Side-chain replacements in a minibinder against a Nitrospirota DUF507 protein

The site on this DUF507 domain-containing protein, from unclassified Nitrospirota, poses a mixed chemical problem. Its helices present nonpolar side chains among charged ones, next to a strand with available backbone hydrogen-bonding groups. A binder must cover the oily surface without leaving buried polar groups unpaired.

Target sequence: MKLSKERISFISKELVNKLIERKYVEPLIPKEQFVSRFEHIITDELMLEDKINQEVKELLKVYEKEIDKGDIDYSKMFNMIKNKLIKERGVVL

Starting 90-residue minibinder: MSRRERVREEFRSHKREFFEIALRLARSDESANLSPSALRPLARIALRMVEFILERGFRLSPGVSPRQIAEAIYRFLFRRVLDEEYRRAQ

Folding the sequences together gives this model.
Amino acid sequence: MKLSKERISFISKELVNKLIERKYVEPLIPKEQFVSRFEHIITDELMLEDKINQEVKELLKVYEKEIDKGDIDYSKMFNMIKNKLIKERGVVL
Amino acid sequence: MSRRERVREEFRSHKREFFEIALRLARSDESANLSPSALRPLARIALRMVEFILERGFRLSPGVSPRQIAEAIYRFLFRRVLDEEYRRAQ
């Protein structure tokens, strides 16, 4: 999943505003600092996801001939390898 | 131990449960079309946002729990991702 920098900023601003408007929280520091932190969190996690996806693509090159022959569905193989990689590395959740 | 520290400790001890809440919400009728590849990063994003809120930057309103905040963030993020997927399909 990819989001533009502008989209990340919009989502971050809207979420901070919504939490305050719905009275879940009261800010203790300047609102801009919260927005910046939320932007950072979104950016970091999407970059990690892209890195994992790239690693799966590299592993799939090993099976490229079997995929080209139609023996294996690319999408199913991608997800299977990705799930295995996540489990092996203990990606935190 | 301060109230903030107790709330933070509760969050840490239930972190896996909060992730399972995100998965249930992603499988609801409201989020049924969200791709599996988007679920994990969105859940991780929401968890980090809740952790930041509890550690540094907000005072929780009376009667609001970390679970309620996590659910609000999950629903918001899932909605925005669904809106983005819909726009790309147009």

All structures and outcomes here are computed, with each verdict resting on a modelled interface and none on an experiment. Each mutant is built from the running best and compared with it, and its replacements are carried forward only where stated. Residues belong to the binder unless assigned to the target.

Ala38Leu + Ile69Ala is predicted to be harmless. In the second helix, leucine meets target Met1 as alanine did. In the third, Ile69 only grazes target Tyr24 and Val25, so shortening it probably gives up little.

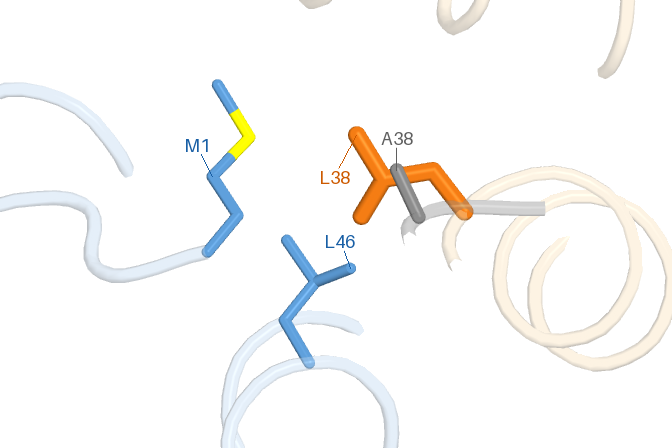
Ala38Leu near target Met1 and Leu46, with the old side chain gray, the new one orange and target residues blue. Throughout, dashed lines are the polar contacts of just the one model drawn; the text follows the consensus of the predictions, so the two can differ.

Arg40Asn + Leu77Val makes no clear difference in silico. Asn40 gives up arginine's contact with target Ile86 but hydrogen-bonds to the backbone of target Leu93. Val77 rests against target Leu15 and Lys18, while some packing elsewhere disappears, so gains and losses may cancel.

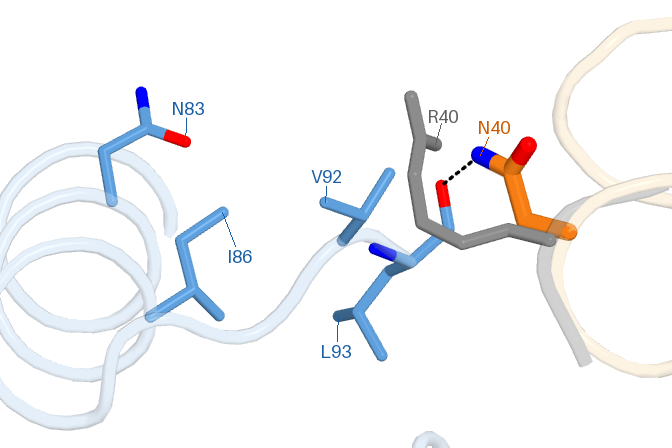
Arg40Asn near target Ile86, Val92 and Leu93.

His14Tyr + Ala38Asp outperforms the starting design in silico and becomes the running best. Position 14, in the first helix, has no stable target contact before or after, and Asp38 loosens the contact with target Met1. Ile45 and Ile53 gain packing against target Ile41 and Val25 respectively, but the replaced residues' own contacts do not explain the gain.

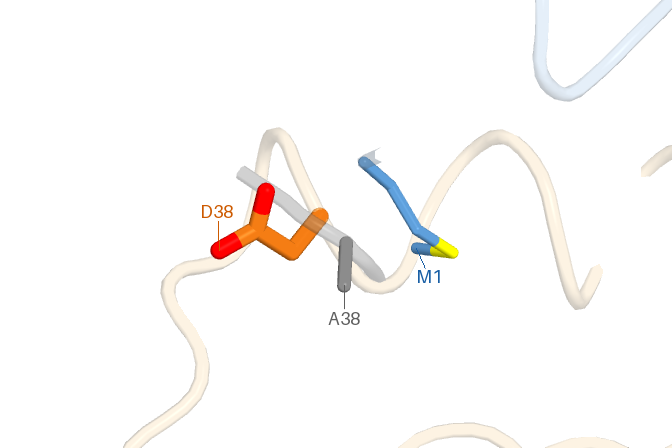
Ala38Asp beside target Met1.

For Leu60Asp + Arg80Met, the prediction is neutral. Met80, in the third helix, loses the salt bridge to target Glu14, stays against target Ile11 and adds a backbone hydrogen bond to target Arg7. In the binder's strand, Asp60 sheds faint contacts and neighbouring Arg59 loses its backbone pairing with target Glu26. New packing on target Phe38 may compensate.

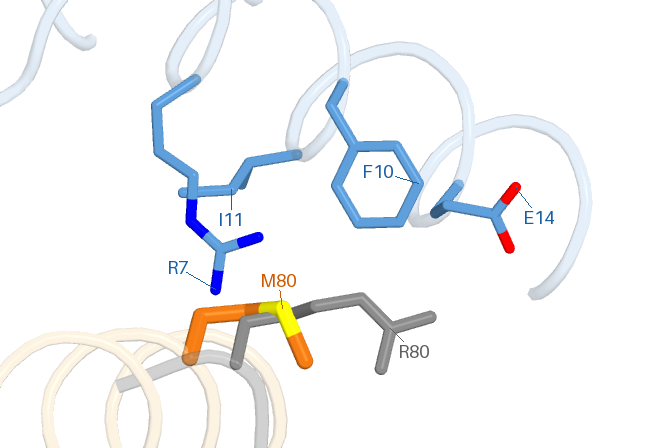
Arg80Met near target Arg7, Ile11 and Glu14.

Met49Gln + Val81Ala performs about as well as the running best in silico. Met49 reaches from the second helix to target Leu15, Phe38, Ile41 and Ile42, whereas polar glutamine retains only Phe38 and Ile41. Ala81 still meets target Met1. The contacts leave unclear why reduced nonpolar coverage is tolerated.

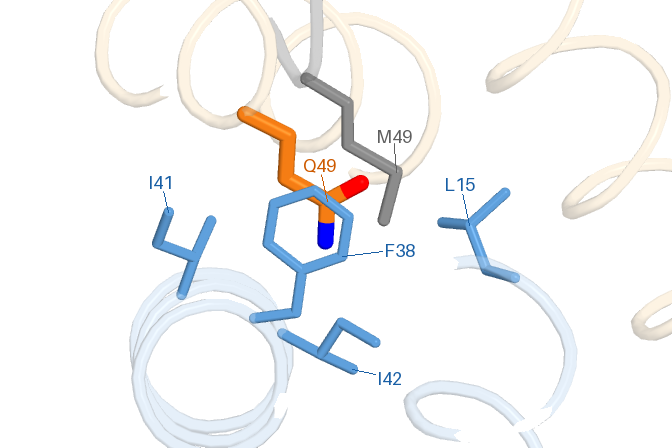
Met49Gln among target Leu15, Phe38, Ile41 and Ile42.

Ile53Ala + Arg88Ile is predicted to be harmless. Alanine no longer reaches target Val25 and Phe34, and isoleucine cannot reproduce arginine's hydrogen bond to the backbone of target Lys2. Both interactions appear dispensable in this design.

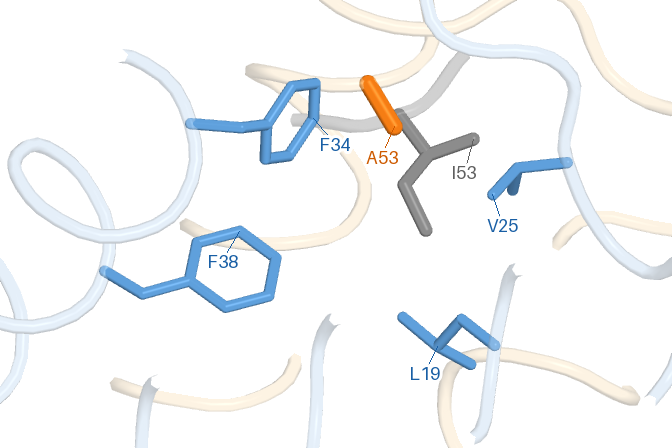
Ile53Ala near target Val25, Phe34 and Phe38.

With Phe58Ser + Ile69Val, the computed result is essentially unchanged. Phe58, on the strand, spreads across target Ile20, Val25, Glu26, Pro27 and Phe34. Serine keeps the last three, suggesting that the ring is unnecessary. Val69 preserves isoleucine's contact with target Tyr24.

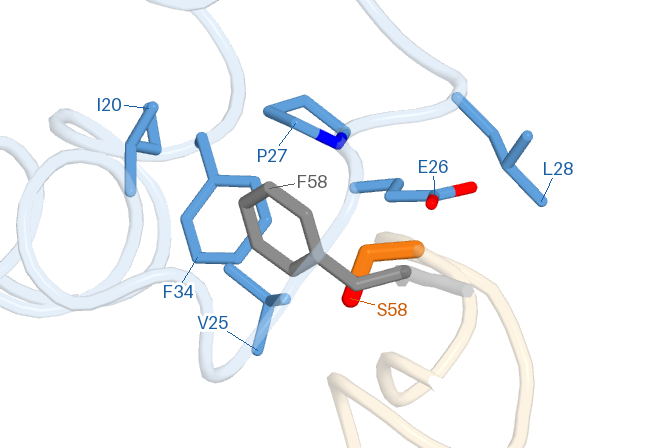
Phe58Ser near target Val25, Glu26, Pro27 and Phe34.

Ser61Ile + Arg88Gln is neutral in silico. In the loop after the strand, Ser61 hydrogen-bonds to the backbone of target Lys23 and Tyr24. Isoleucine instead lies against these residues and target Val25, possibly an even exchange of polar bonding for packing. Gln88 loses the bond to target Lys2.

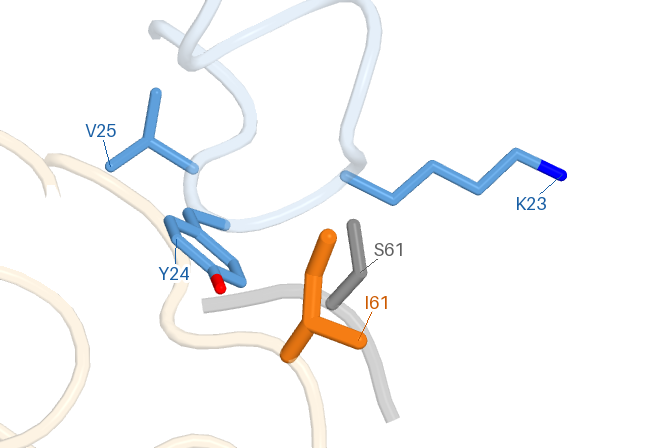
Ser61Ile beside target Lys23, Tyr24 and Val25.

Ile45Val + Leu77Ala is predicted to be harmful. In the second helix, the shorter Val45 keeps target Ile42 and Glu45 but loses target Ile41. Ala77 picks up target Leu15, yet other third-helix residues lose target Ile11, Leu19 and Tyr24. Shrinking both side chains may alter how the helices sit on the target.

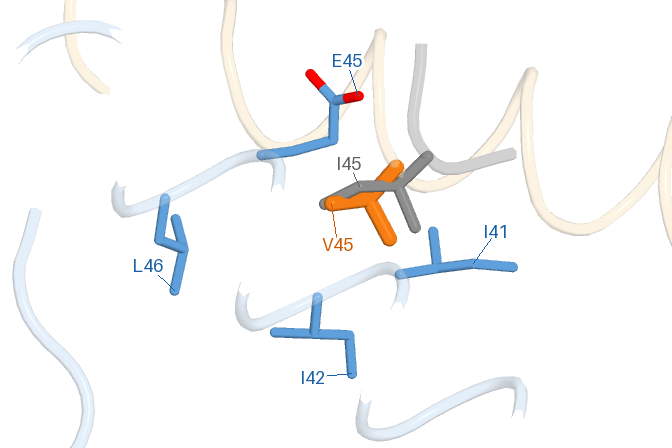
Ile45Val among target Ile41, Ile42, Glu45 and Leu46.

Phe58Tyr + Ile73Leu has no appreciable predicted effect. Tyr58 leaves the target's strand for target Ile29 while retaining target Phe34. Leu73, matching isoleucine in size and nonpolar character, still covers target Leu15 and Leu19 from the third helix.

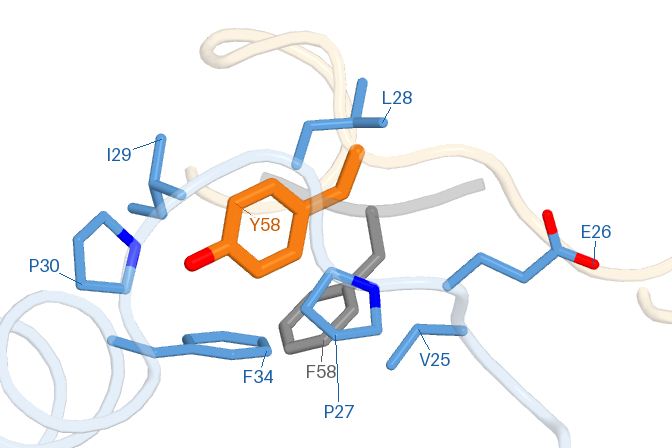
Phe58Tyr near target Pro27, Ile29 and Phe34.

Arg40Asn + Phe58Ala is predicted to be helpful, and both replacements join the running best. Asn40 touches target Leu93, where arginine had no lasting contact in this background. Ala58 retains only target Val25 and Phe34, while Phe52 gains target Phe38. Removing the ring may let the second helix settle better, but neither replacement can be credited alone: Asn40 and a small residue at 58 each appeared in an earlier neutral pair.

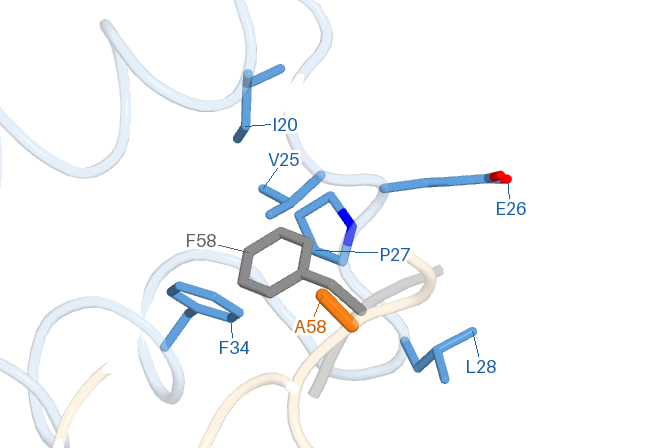
Phe58Ala near target Val25, Pro27 and Phe34.

Arg48Tyr + Phe76Tyr underperforms in silico. Tyr48 preserves the second helix's packing on target Ile41 and Glu45 but forfeits arginine's salt bridges to target Asp44 and Glu45. Tyr76 keeps phenylalanine's contacts, reaches target Ile11 and hydrogen-bonds to target Glu14. Lost charge pairing is the likelier cause, although it is not tested separately.

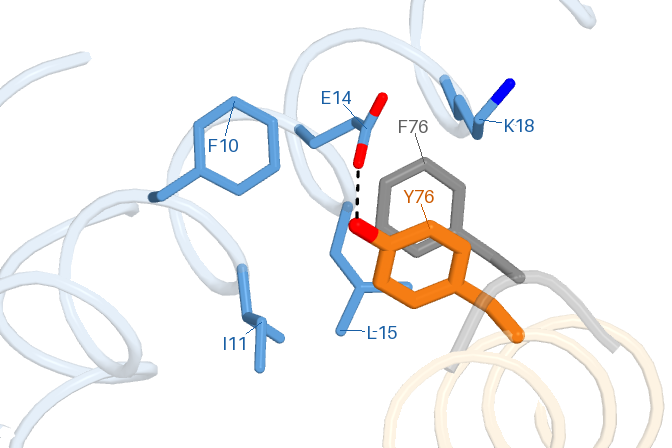
Phe76Tyr near target Ile11, Glu14, Leu15 and Lys18.

Ser61Glu + Phe76Lys is harmless by prediction. Glu61 keeps the backbone pairing with target Tyr24, but loses the hydrogen bond to target Lys23 and approaches the like charge of target Glu26. Lys76 still lies along target Leu15 and forms a salt bridge with target Glu14, which may make up for the missing ring.

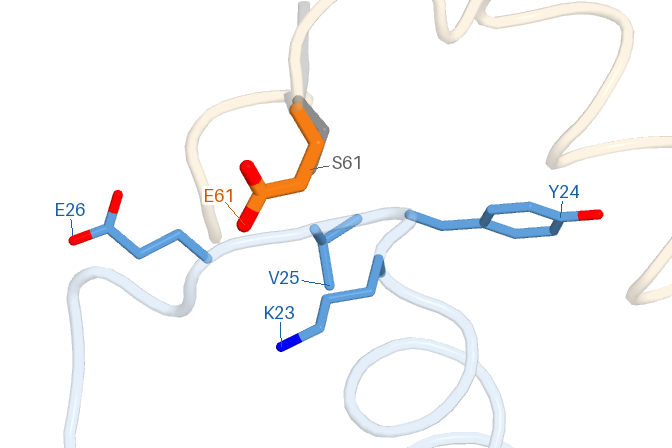
Ser61Glu beside target Lys23, Tyr24 and Glu26.

Arg80Met + Glu84Asp leaves the prediction about level. Methionine again trades the salt bridge with target Glu14 for a backbone hydrogen bond to target Arg7, while staying against target Ile11. Asp84, although shorter than glutamate, keeps the salt bridge to that arginine. A positive charge at position 80 seems optional.

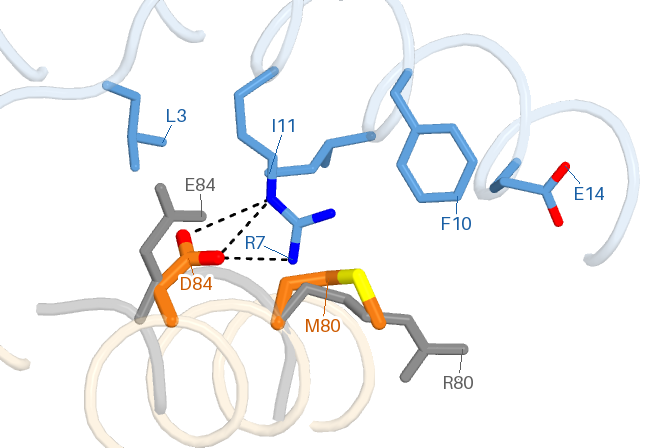
Arg80Met + Glu84Asp near target Arg7, Ile11 and Glu14.

Ile45Arg + Ser61Glu is predicted to be harmful. Arg45 loses target Ile41 and Leu46 and brings a charge beside nonpolar target Ile42, forming no salt bridge with target Glu45. Glu61 makes the same contacts as in the neutral mutant with Lys76, so suspicion falls mainly on the arginine.

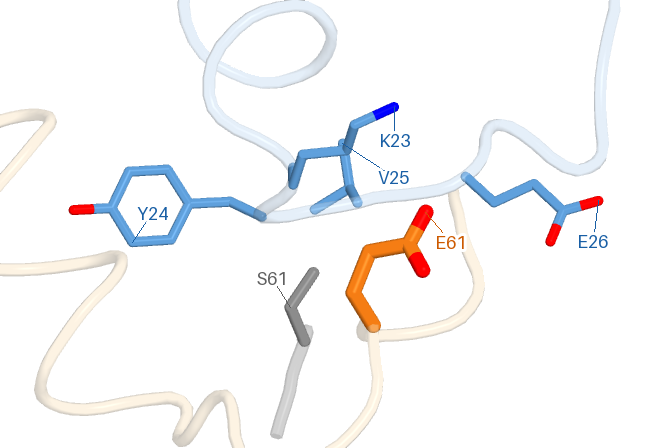
Ser61Glu with target Lys23, Tyr24, Val25 and Glu26.

Ile69Tyr + Ile73Tyr underperforms by a wide margin in silico. Tyr69 adds contact with target Val25 and a hydrogen bond to the backbone of target Tyr24, but Tyr73 loses target Leu15, keeping only target Leu19. Nearby Phe76 exchanges target Glu14 for target Arg22. Two bulky, polar-tipped rings a turn apart may keep the third helix from fitting this leucine surface.

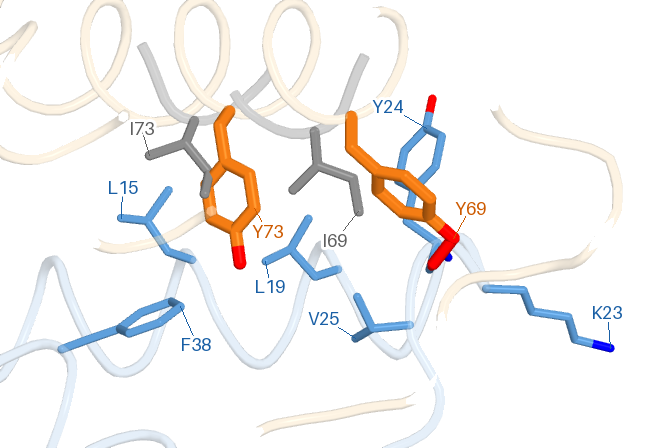
Ile69Tyr + Ile73Tyr near target Leu15, Leu19, Tyr24 and Val25.

Pro36Leu + Leu60Ile outperforms the running best in silico and takes its place. Position 36 has no persistent target contact in either form, and Ile60 only brushes target Tyr24, as leucine did, so the contacts offer no explanation. An effect on the binder's fold is possible, since leucine generally suits a helix better than proline and β-branched isoleucine suits a strand.

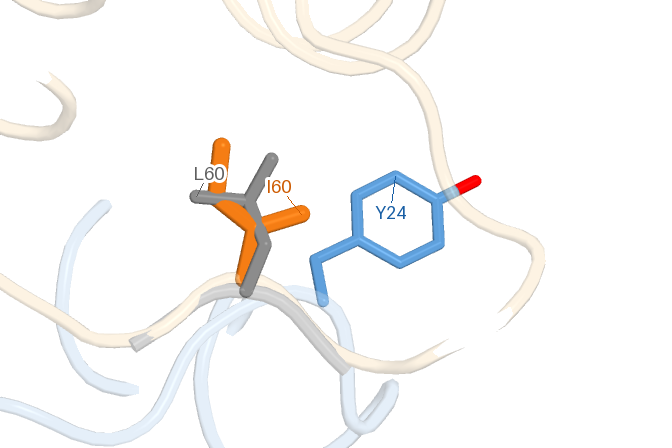
Leu60Ile beside target Tyr24.

Ile45Trp + Phe76Leu is predicted to be strongly harmful. Tryptophan retains isoleucine's partners and extends to target Met1 and Leu3, but adjacent Arg44 loses its hydrogen bonds to the backbone of target Glu45 and Val92. Leu76 meets the same residues as phenylalanine. The large indole plausibly disturbs the second helix's seating despite touching more of the target.

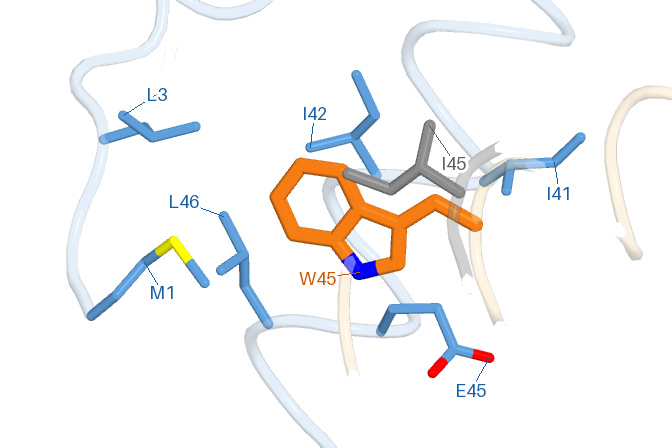
Ile45Trp among target Met1, Leu3, Ile42, Glu45 and Leu46.

Ile45Val + Gln68Asn is neutral in silico. Valine keeps target Ile42 and Glu45 and swaps target Leu46 for target Ile41, while position 68 remains at the fringe of target Tyr24. The earlier setback with Val45 may therefore reflect Leu77Ala, the combination or the different background.

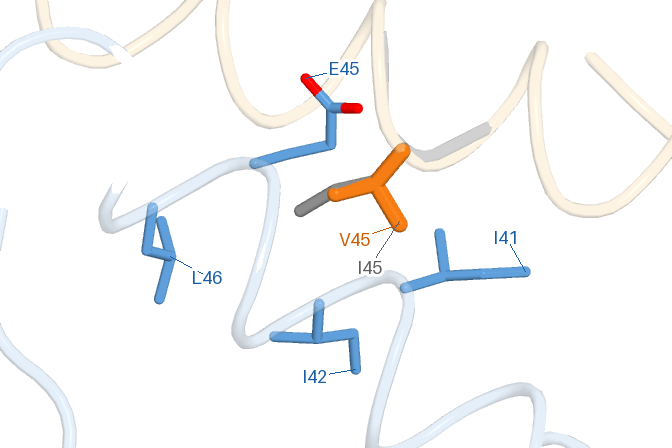
Ile45Val near target Ile41, Ile42, Glu45 and Leu46.

The overall best design carries His14Tyr + Pro36Leu + Ala38Asp + Arg40Asn + Phe58Ala + Leu60Ile. It far outperforms the starting design in silico, and its interface is predicted with confidence.

Final sequence: MSRRERVREEFRSYKREFFEIALRLARSDESANLSLSDLNPLARIALRMVEFILERGARISPGVSPRQIAEAIYRFLFRRVLDEEYRRAQ

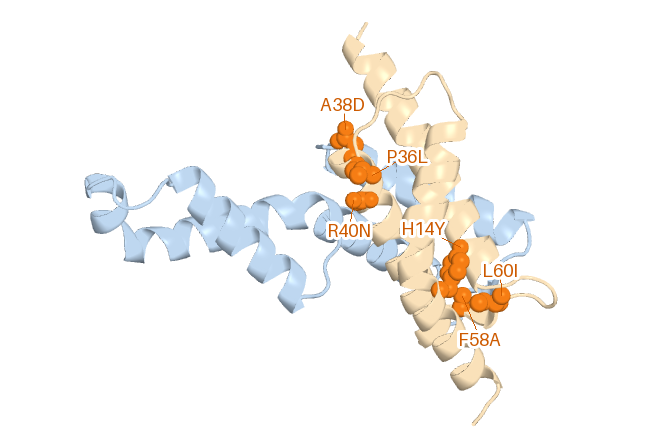
The final complex, with the target pale blue, the binder pale orange and side chains that differ from the start as orange spheres.

Against this target, the predictions favor a nonpolar centre built from moderately sized side chains. Ile45 covers target Ile42 and Leu46, Ile73 covers target Leu15 and Leu19, and Met49 and Phe52 meet around target Phe38. Valine can serve at 45 and leucine at 73, while 49 tolerates glutamine. At the rim, the predictions favor Arg44 and Arg48 opposite the acidic patch of target Asp44 and Glu45, and accept either acid at 84 opposite target Arg7. Positions 59 and 61 pair through their backbones with target Glu26 and Tyr24, and the side chains at 53, 58, 61, 76, 80 and 88 allow some variation.

The predicted gains come from paired replacements around or away from the centre, including alanine at 58 with asparagine at 40. The changes to avoid, each seen only within a pair, are arginine or tryptophan at 45, tyrosines at both 69 and 73, removal of the positive charge at 48, and shrinking 45 and 77 together.